# Mutations in a minibinder against a Rhodocyclus STAS/SEC14 domain-containing protein

Target, a STAS/SEC14 domain-containing protein from Rhodocyclus: MILTDRQPHRVEVTVLGEFELADFKQFETLFDEVLAGDAPVDLYFDLRGMAGFTVDVAWEEVVFSRQHGKDFRRIAVIAEHRWEAWAVWLTKLSAQAELRVFADEEGARGWLAGAL

Starting binder, 84 residues: SSSDKQVEKLVKAIEKVDDDPEEIEIALEVVERFADFMDPGPKEKIKDALERLLERLEKRDDKSDEIKEVIARIAKLIKELGGN

The target site is mostly helical, with aromatic residues (F53, W59, W83, W86, W89) around smaller nonpolar ones (V55, A58, V62, V63) and charged E61, R66 and K92 nearby. The binder meets it with helices 1 and 2. All structures and effects on binding are computed predictions, not measurements.

Each mutant is built on the best design so far, the incumbent, and compared with it. Mutated positions are always the binder's, and the residues they contact are the target's.

1. The mutation is R to I at position 33, in helix 2, where arginine forms a salt bridge with target E61 and lies against V62, W86 and W89. Predicted affinity improves, and the mutant becomes the incumbent. I33 keeps W89 and reaches F53 and A58, suggesting that a compact hydrophobic side chain is worth more in this largely nonpolar patch than the salt bridge.

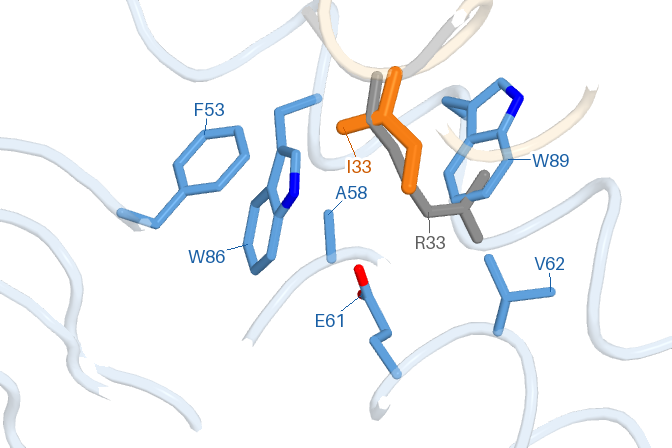
R to I at position 33, with the old side chain in gray, the new one in orange, and target F53, A58, E61, V62, W86 and W89 in blue. Throughout, dashed lines are the polar contacts of just the one model drawn; the description keeps to bonds found in a majority of the models.

2. The binder is changed by V to I at position 30, which rests on target A58 and W59. A large impairment of predicted binding follows. I30 has the same partners, but neighboring binder residues 26, 32 and 33 lose contacts. The extra carbon may wedge apart a close fit.

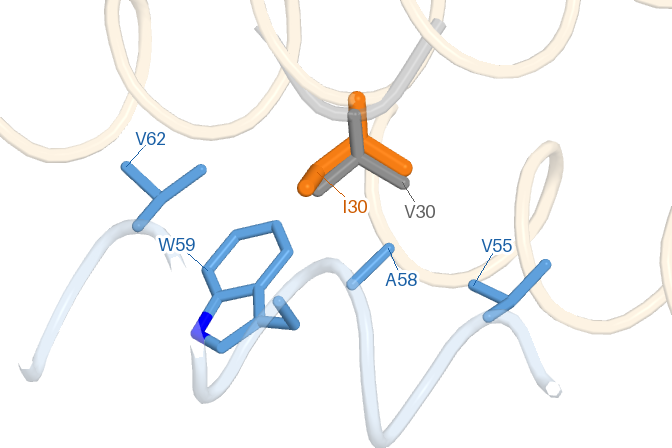
V to I at position 30, with target V55, A58, W59 and V62.

3. This mutant combines L to R at position 10 and I to V at position 33. L10 touches target V55, and I33 touches F53, A58 and W89. The pair is a major downgrade to predicted binding, and the binder cannot be placed reliably on the target. A charge beside V55 or reduced packing at position 33 could each be responsible.

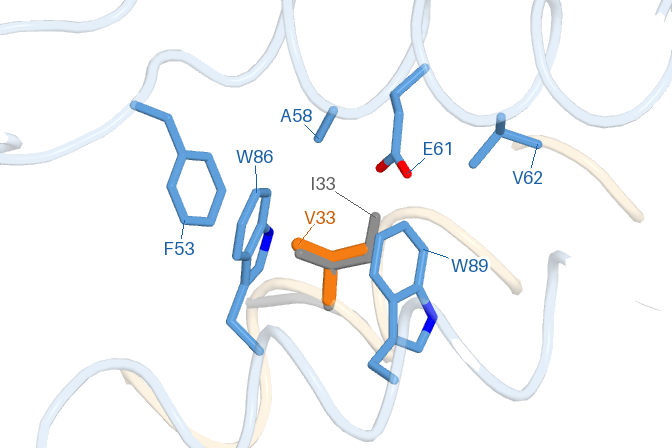
I to V at position 33, with target F53, A58, W86 and W89.

4. The mutations are F to L at position 34, which contacts target F53, T54, V55 and A58, and F to M at position 37, which contacts F53, W83 and W86. The modelled grip is about as tight as before, and the incumbent stays. L34 gives up T54 and M37 gives up W86. Their remaining nonpolar contacts apparently suffice without aromatic rings.

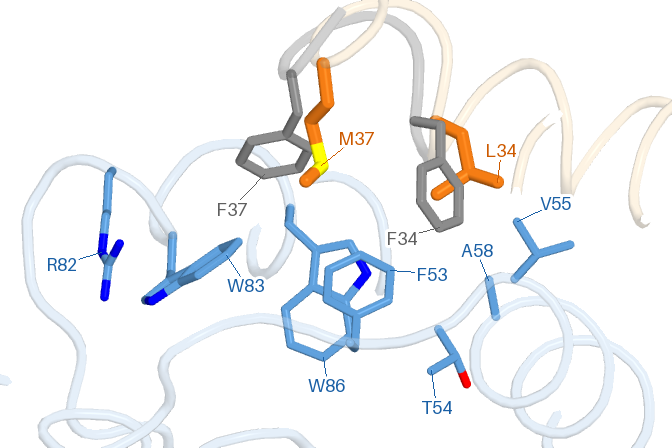
F to L at position 34 and F to M at position 37, with target F53, V55, W83 and W86.

5. E to W at position 29 replaces a glutamate that pairs with target R66 and touches V62, W89 and L93. Modelled in complex, the mutant seems no different as a binder and is not kept. W29 retains the nonpolar partners and adds K92, which may offset the lost salt bridge.

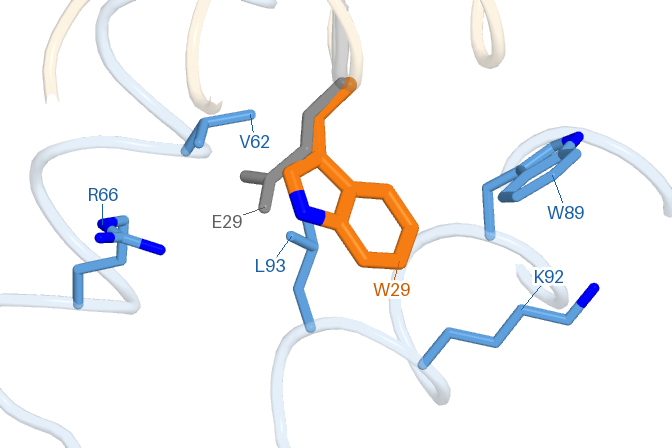
E to W at position 29, with target V62, R66, W89, K92 and L93.

6. A to M at position 13 alters a helix 1 residue facing target W59. Engagement is predicted to intensify, and the mutation is carried forward. M13 still contacts only W59, but its long, flexible side chain probably covers more of the indole ring. The gain comes although binder F37 leaves target W83 and W86.

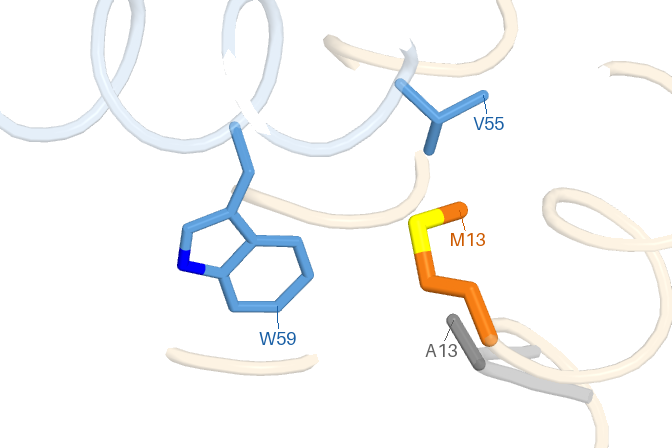
A to M at position 13, with target V55 and W59.

7. The mutation is I to Y at position 26, which sits among target W59, V62, V63 and R66. Predicted affinity worsens. Y26 keeps all these partners, so the contacts alone do not explain the loss; the large, flat ring may fit less well.

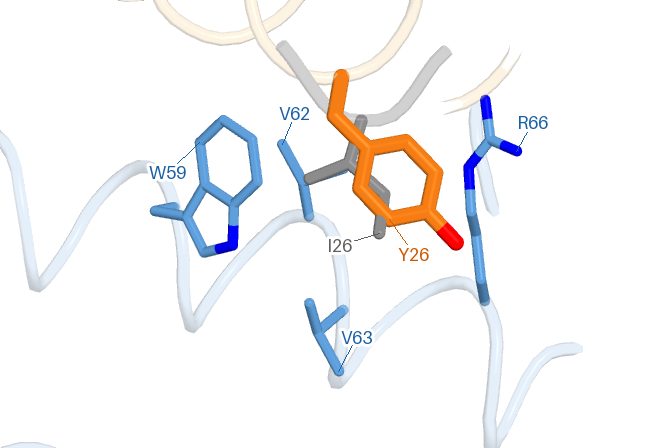
I to Y at position 26, with target W59, V62, V63 and R66.

8. The binder is changed by F to M at position 34, whose ring meets target F53, T54, V55 and A58. There is no net effect on computed binding, and F34 stays. M34 holds all but T54, as leucine did, suggesting that several sizeable hydrophobic residues can serve here.

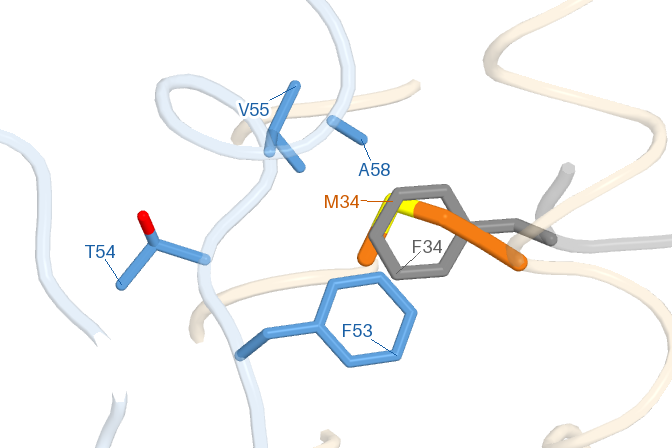
F to M at position 34, with target F53, T54, V55 and A58.

9. I to V at position 26 shortens the side chain lying against target W59, V62, V63 and R66. This is a neutral mutation for predicted binding and is not adopted. V26 no longer reaches V63, a contact that seems dispensable when the residue remains branched and nonpolar.

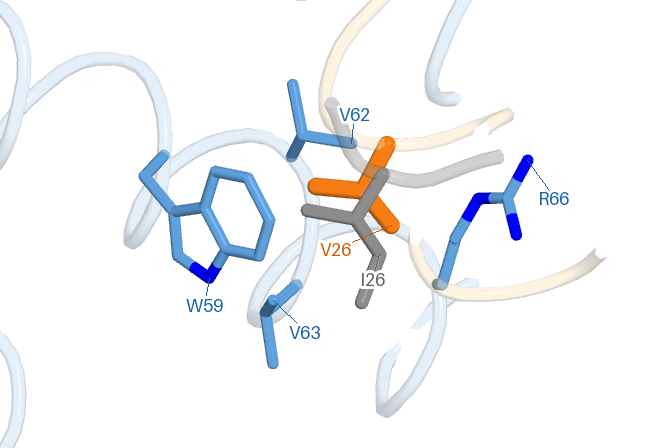
I to V at position 26, with target W59, V62, V63 and R66.

10. This mutant carries E to I at position 25 and I to Q at position 26. E25 pairs with target R66, while I26 touches W59, V62, V63 and R66. The modelled grip is looser than before. I25 only grazes R66, and Q26 retains just W59. Both the missing salt bridge and the thinner packing may contribute.

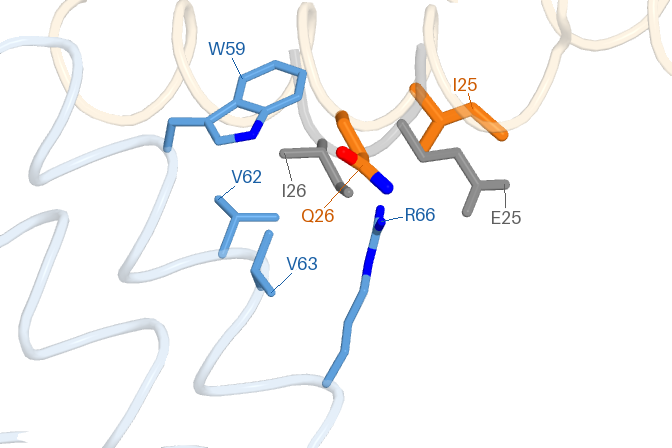
E to I at position 25 and I to Q at position 26, with target W59, V62, V63 and R66.

11. E to D at position 23 shortens a residue in marginal contact with target W59. The modelled mutant appears to bind about equally, leaving the incumbent in place. D23 is just as peripheral and has the same charge, which probably explains the tolerance.

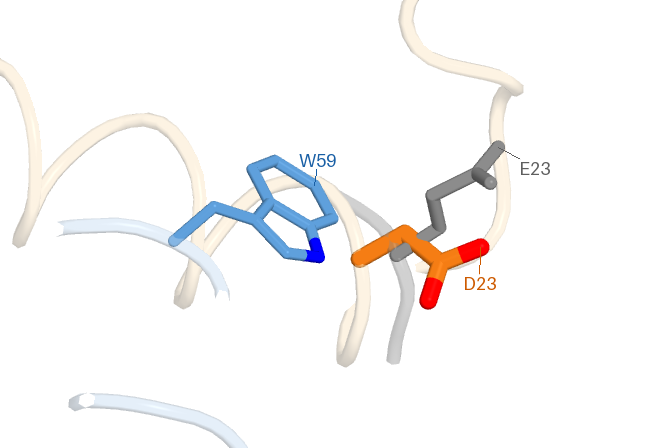
E to D at position 23, with target W59.

12. The mutations are I to R at position 26 and E to Q at position 29. I26 contacts target W59, V62, V63 and R66; E29 touches V62 and pairs with R66. Predicted engagement fades sharply. R26 keeps W59 and V62 but brings a positive charge close to R66, while Q29 keeps only V62. Target R66 also loses its bridge to binder E25, so unfavorable electrostatics is a plausible cause.

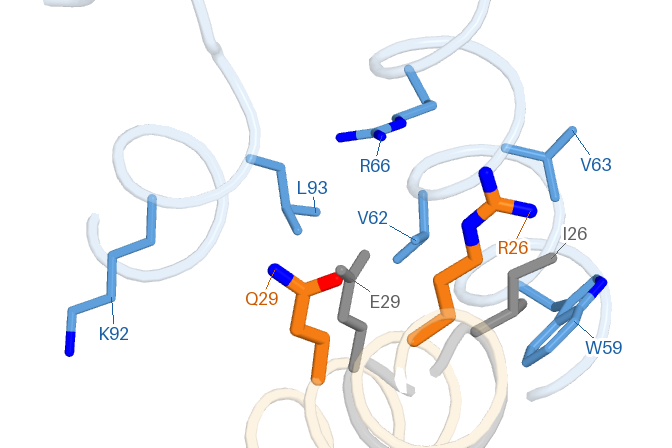
I to R at position 26 and E to Q at position 29, with target W59, V62, V63 and R66.

13. This mutant joins Q to E at position 6 with F to Q at position 37. Q6 touches target T54 and V55 and hydrogen-bonds to the V55 backbone; F37, in this incumbent, lies against F53, E84 and V88. Predicted affinity is maintained, and neither mutation is kept. E6 preserves the glutamine's contacts, and Q37 meets W83 instead. The shifting partners of position 37 suggest a loosely constrained edge.

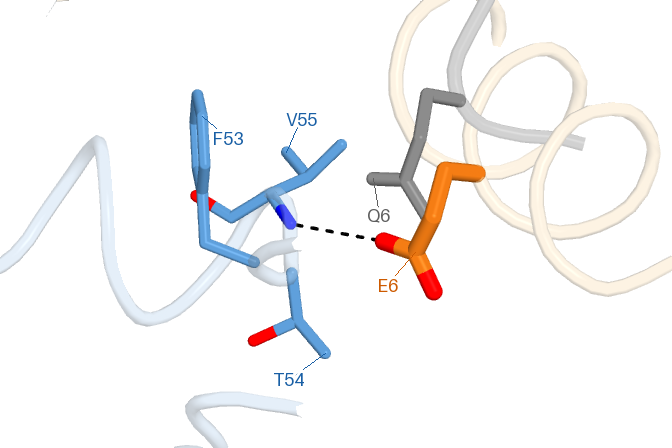
Q to E at position 6, with target F53, T54 and V55.

14. The binder is changed by I to D at position 26, again beside target W59, V62, V63 and R66. Computed binding is severely impaired, even though D26 forms a salt bridge with R66 and still touches W59 and V62. Stripping water from a carboxylate among nonpolar residues probably costs more than the ion pair returns.

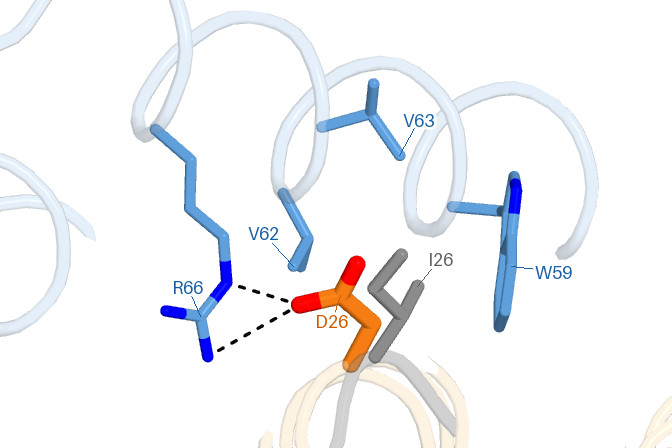
I to D at position 26, with target W59, V62, V63 and R66.

15. The mutations are K to I at position 9, which touches target V55, and I to Y at position 33, which now touches F53, A58, V88 and K92. Together they are a steep downgrade to predicted binding, and no dependable bound arrangement emerges. Tyrosine may be too bulky here, but its effect cannot be separated from that of I9.

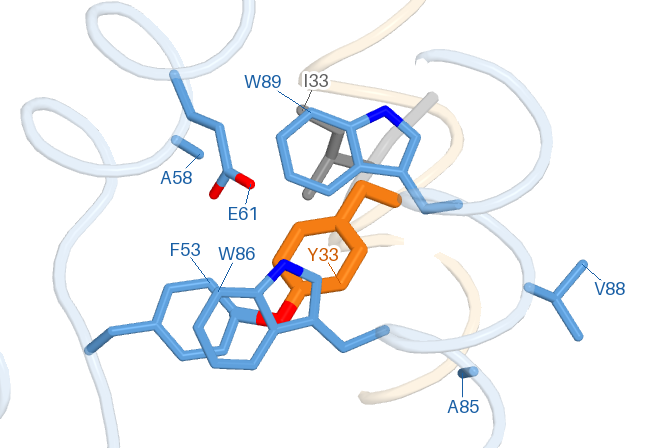
I to Y at position 33, with target F53, A58, W86, V88 and W89.

16. This mutant has A to S at position 27 and E to D at position 29. A27 rests on target W59, and E29 touches V62 and pairs with R66. The predicted grip is neither tighter nor looser, so the incumbent stands. S27 only brushes W59, whereas D29 keeps both partners and adds W89. Small gains and losses may cancel.

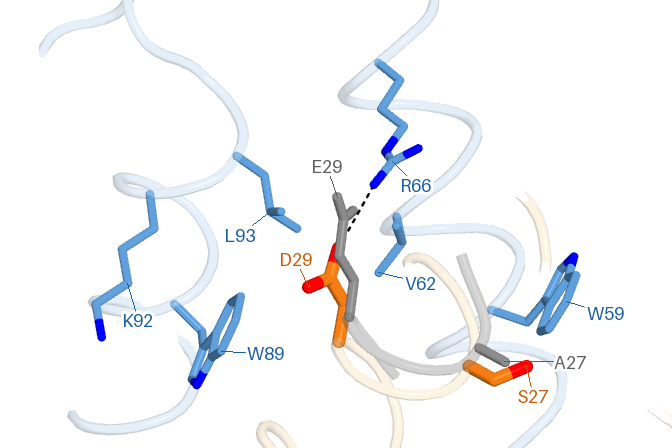
A to S at position 27 and E to D at position 29, with target W59, V62, R66 and W89.

17. I to L at position 14 and D to L at position 36 change residues with no persistent target contact. Modelled in complex, the mutant seems a stronger binder and becomes the incumbent. L14 stays off the interface and L36 just skims A85, while binder I33 trades target A58 for W86 and binder F37 regains target W83. The benefit may come indirectly from adjusted helix packing, and neither mutation can be credited alone.

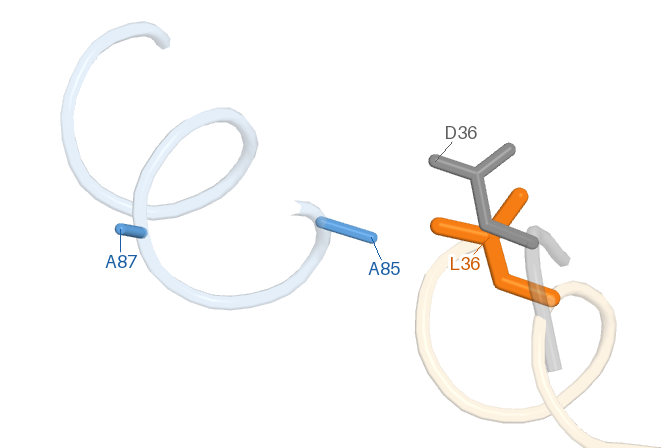
D to L at position 36, with target A85 and A87.

18. V to I at position 30 recurs in the new incumbent, where valine still rests on target A58 and W59. Predicted engagement again fades sharply. I30 keeps both partners, but binder E25 loses target R66 and binder E29 loses target V62. The same result in two backgrounds supports a strict size limit here.

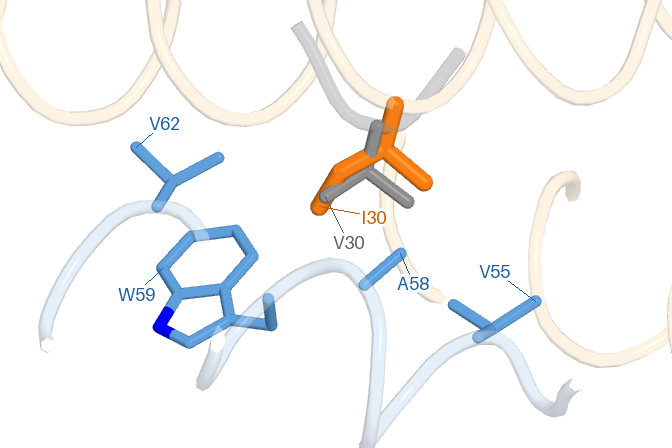
V to I at position 30, with target V55, A58, W59 and V62.

The best design is mutant 17, carrying A to M at position 13, I to L at position 14, R to I at position 33 and D to L at position 36. It is predicted to bind far better than the start, with a confidently modelled interface.

Final sequence: SSSDKQVEKLVKMLEKVDDDPEEIEIALEVVEIFALFMDPGPKEKIKDALERLLERLEKRDDKSDEIKEVIARIAKLIKELGGN

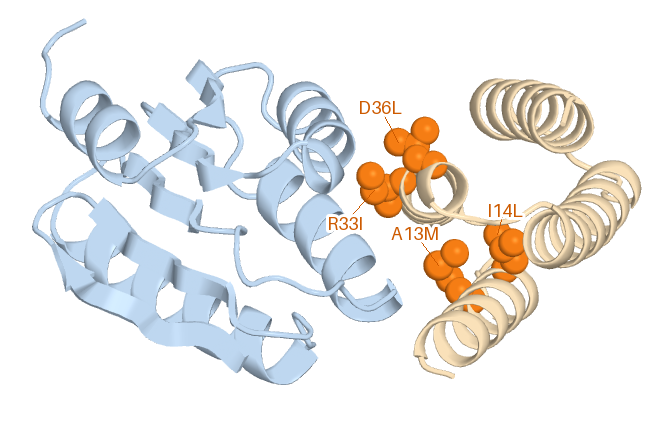
The final complex, with the target in pale blue, the binder in pale orange and the side chains that differ from the start as orange spheres.

The predictions favor a closely fitted hydrophobic stripe at binder positions 26, 30, 33 and 34, set against target F53, A58, W59, V62 and W89. Position 26 suits isoleucine or valine, position 30 valine, and position 33 isoleucine over arginine, while position 34 accepts phenylalanine, leucine or methionine. On helix 1, methionine is preferred to alanine at position 13, beside target W59, and binder Q6, K9 and L10 cover target V55. Leucines at positions 14 and 36 are favored as a pair. Binder positions 23, 29 and 37 allow some variation.

The predictions argue against extra bulk at position 30 and against tyrosine or aspartate at position 26, even where a salt bridge can form. Glutamine or arginine at position 26 and valine or tyrosine at position 33 also look unfavorable, although each appears only alongside a second mutation.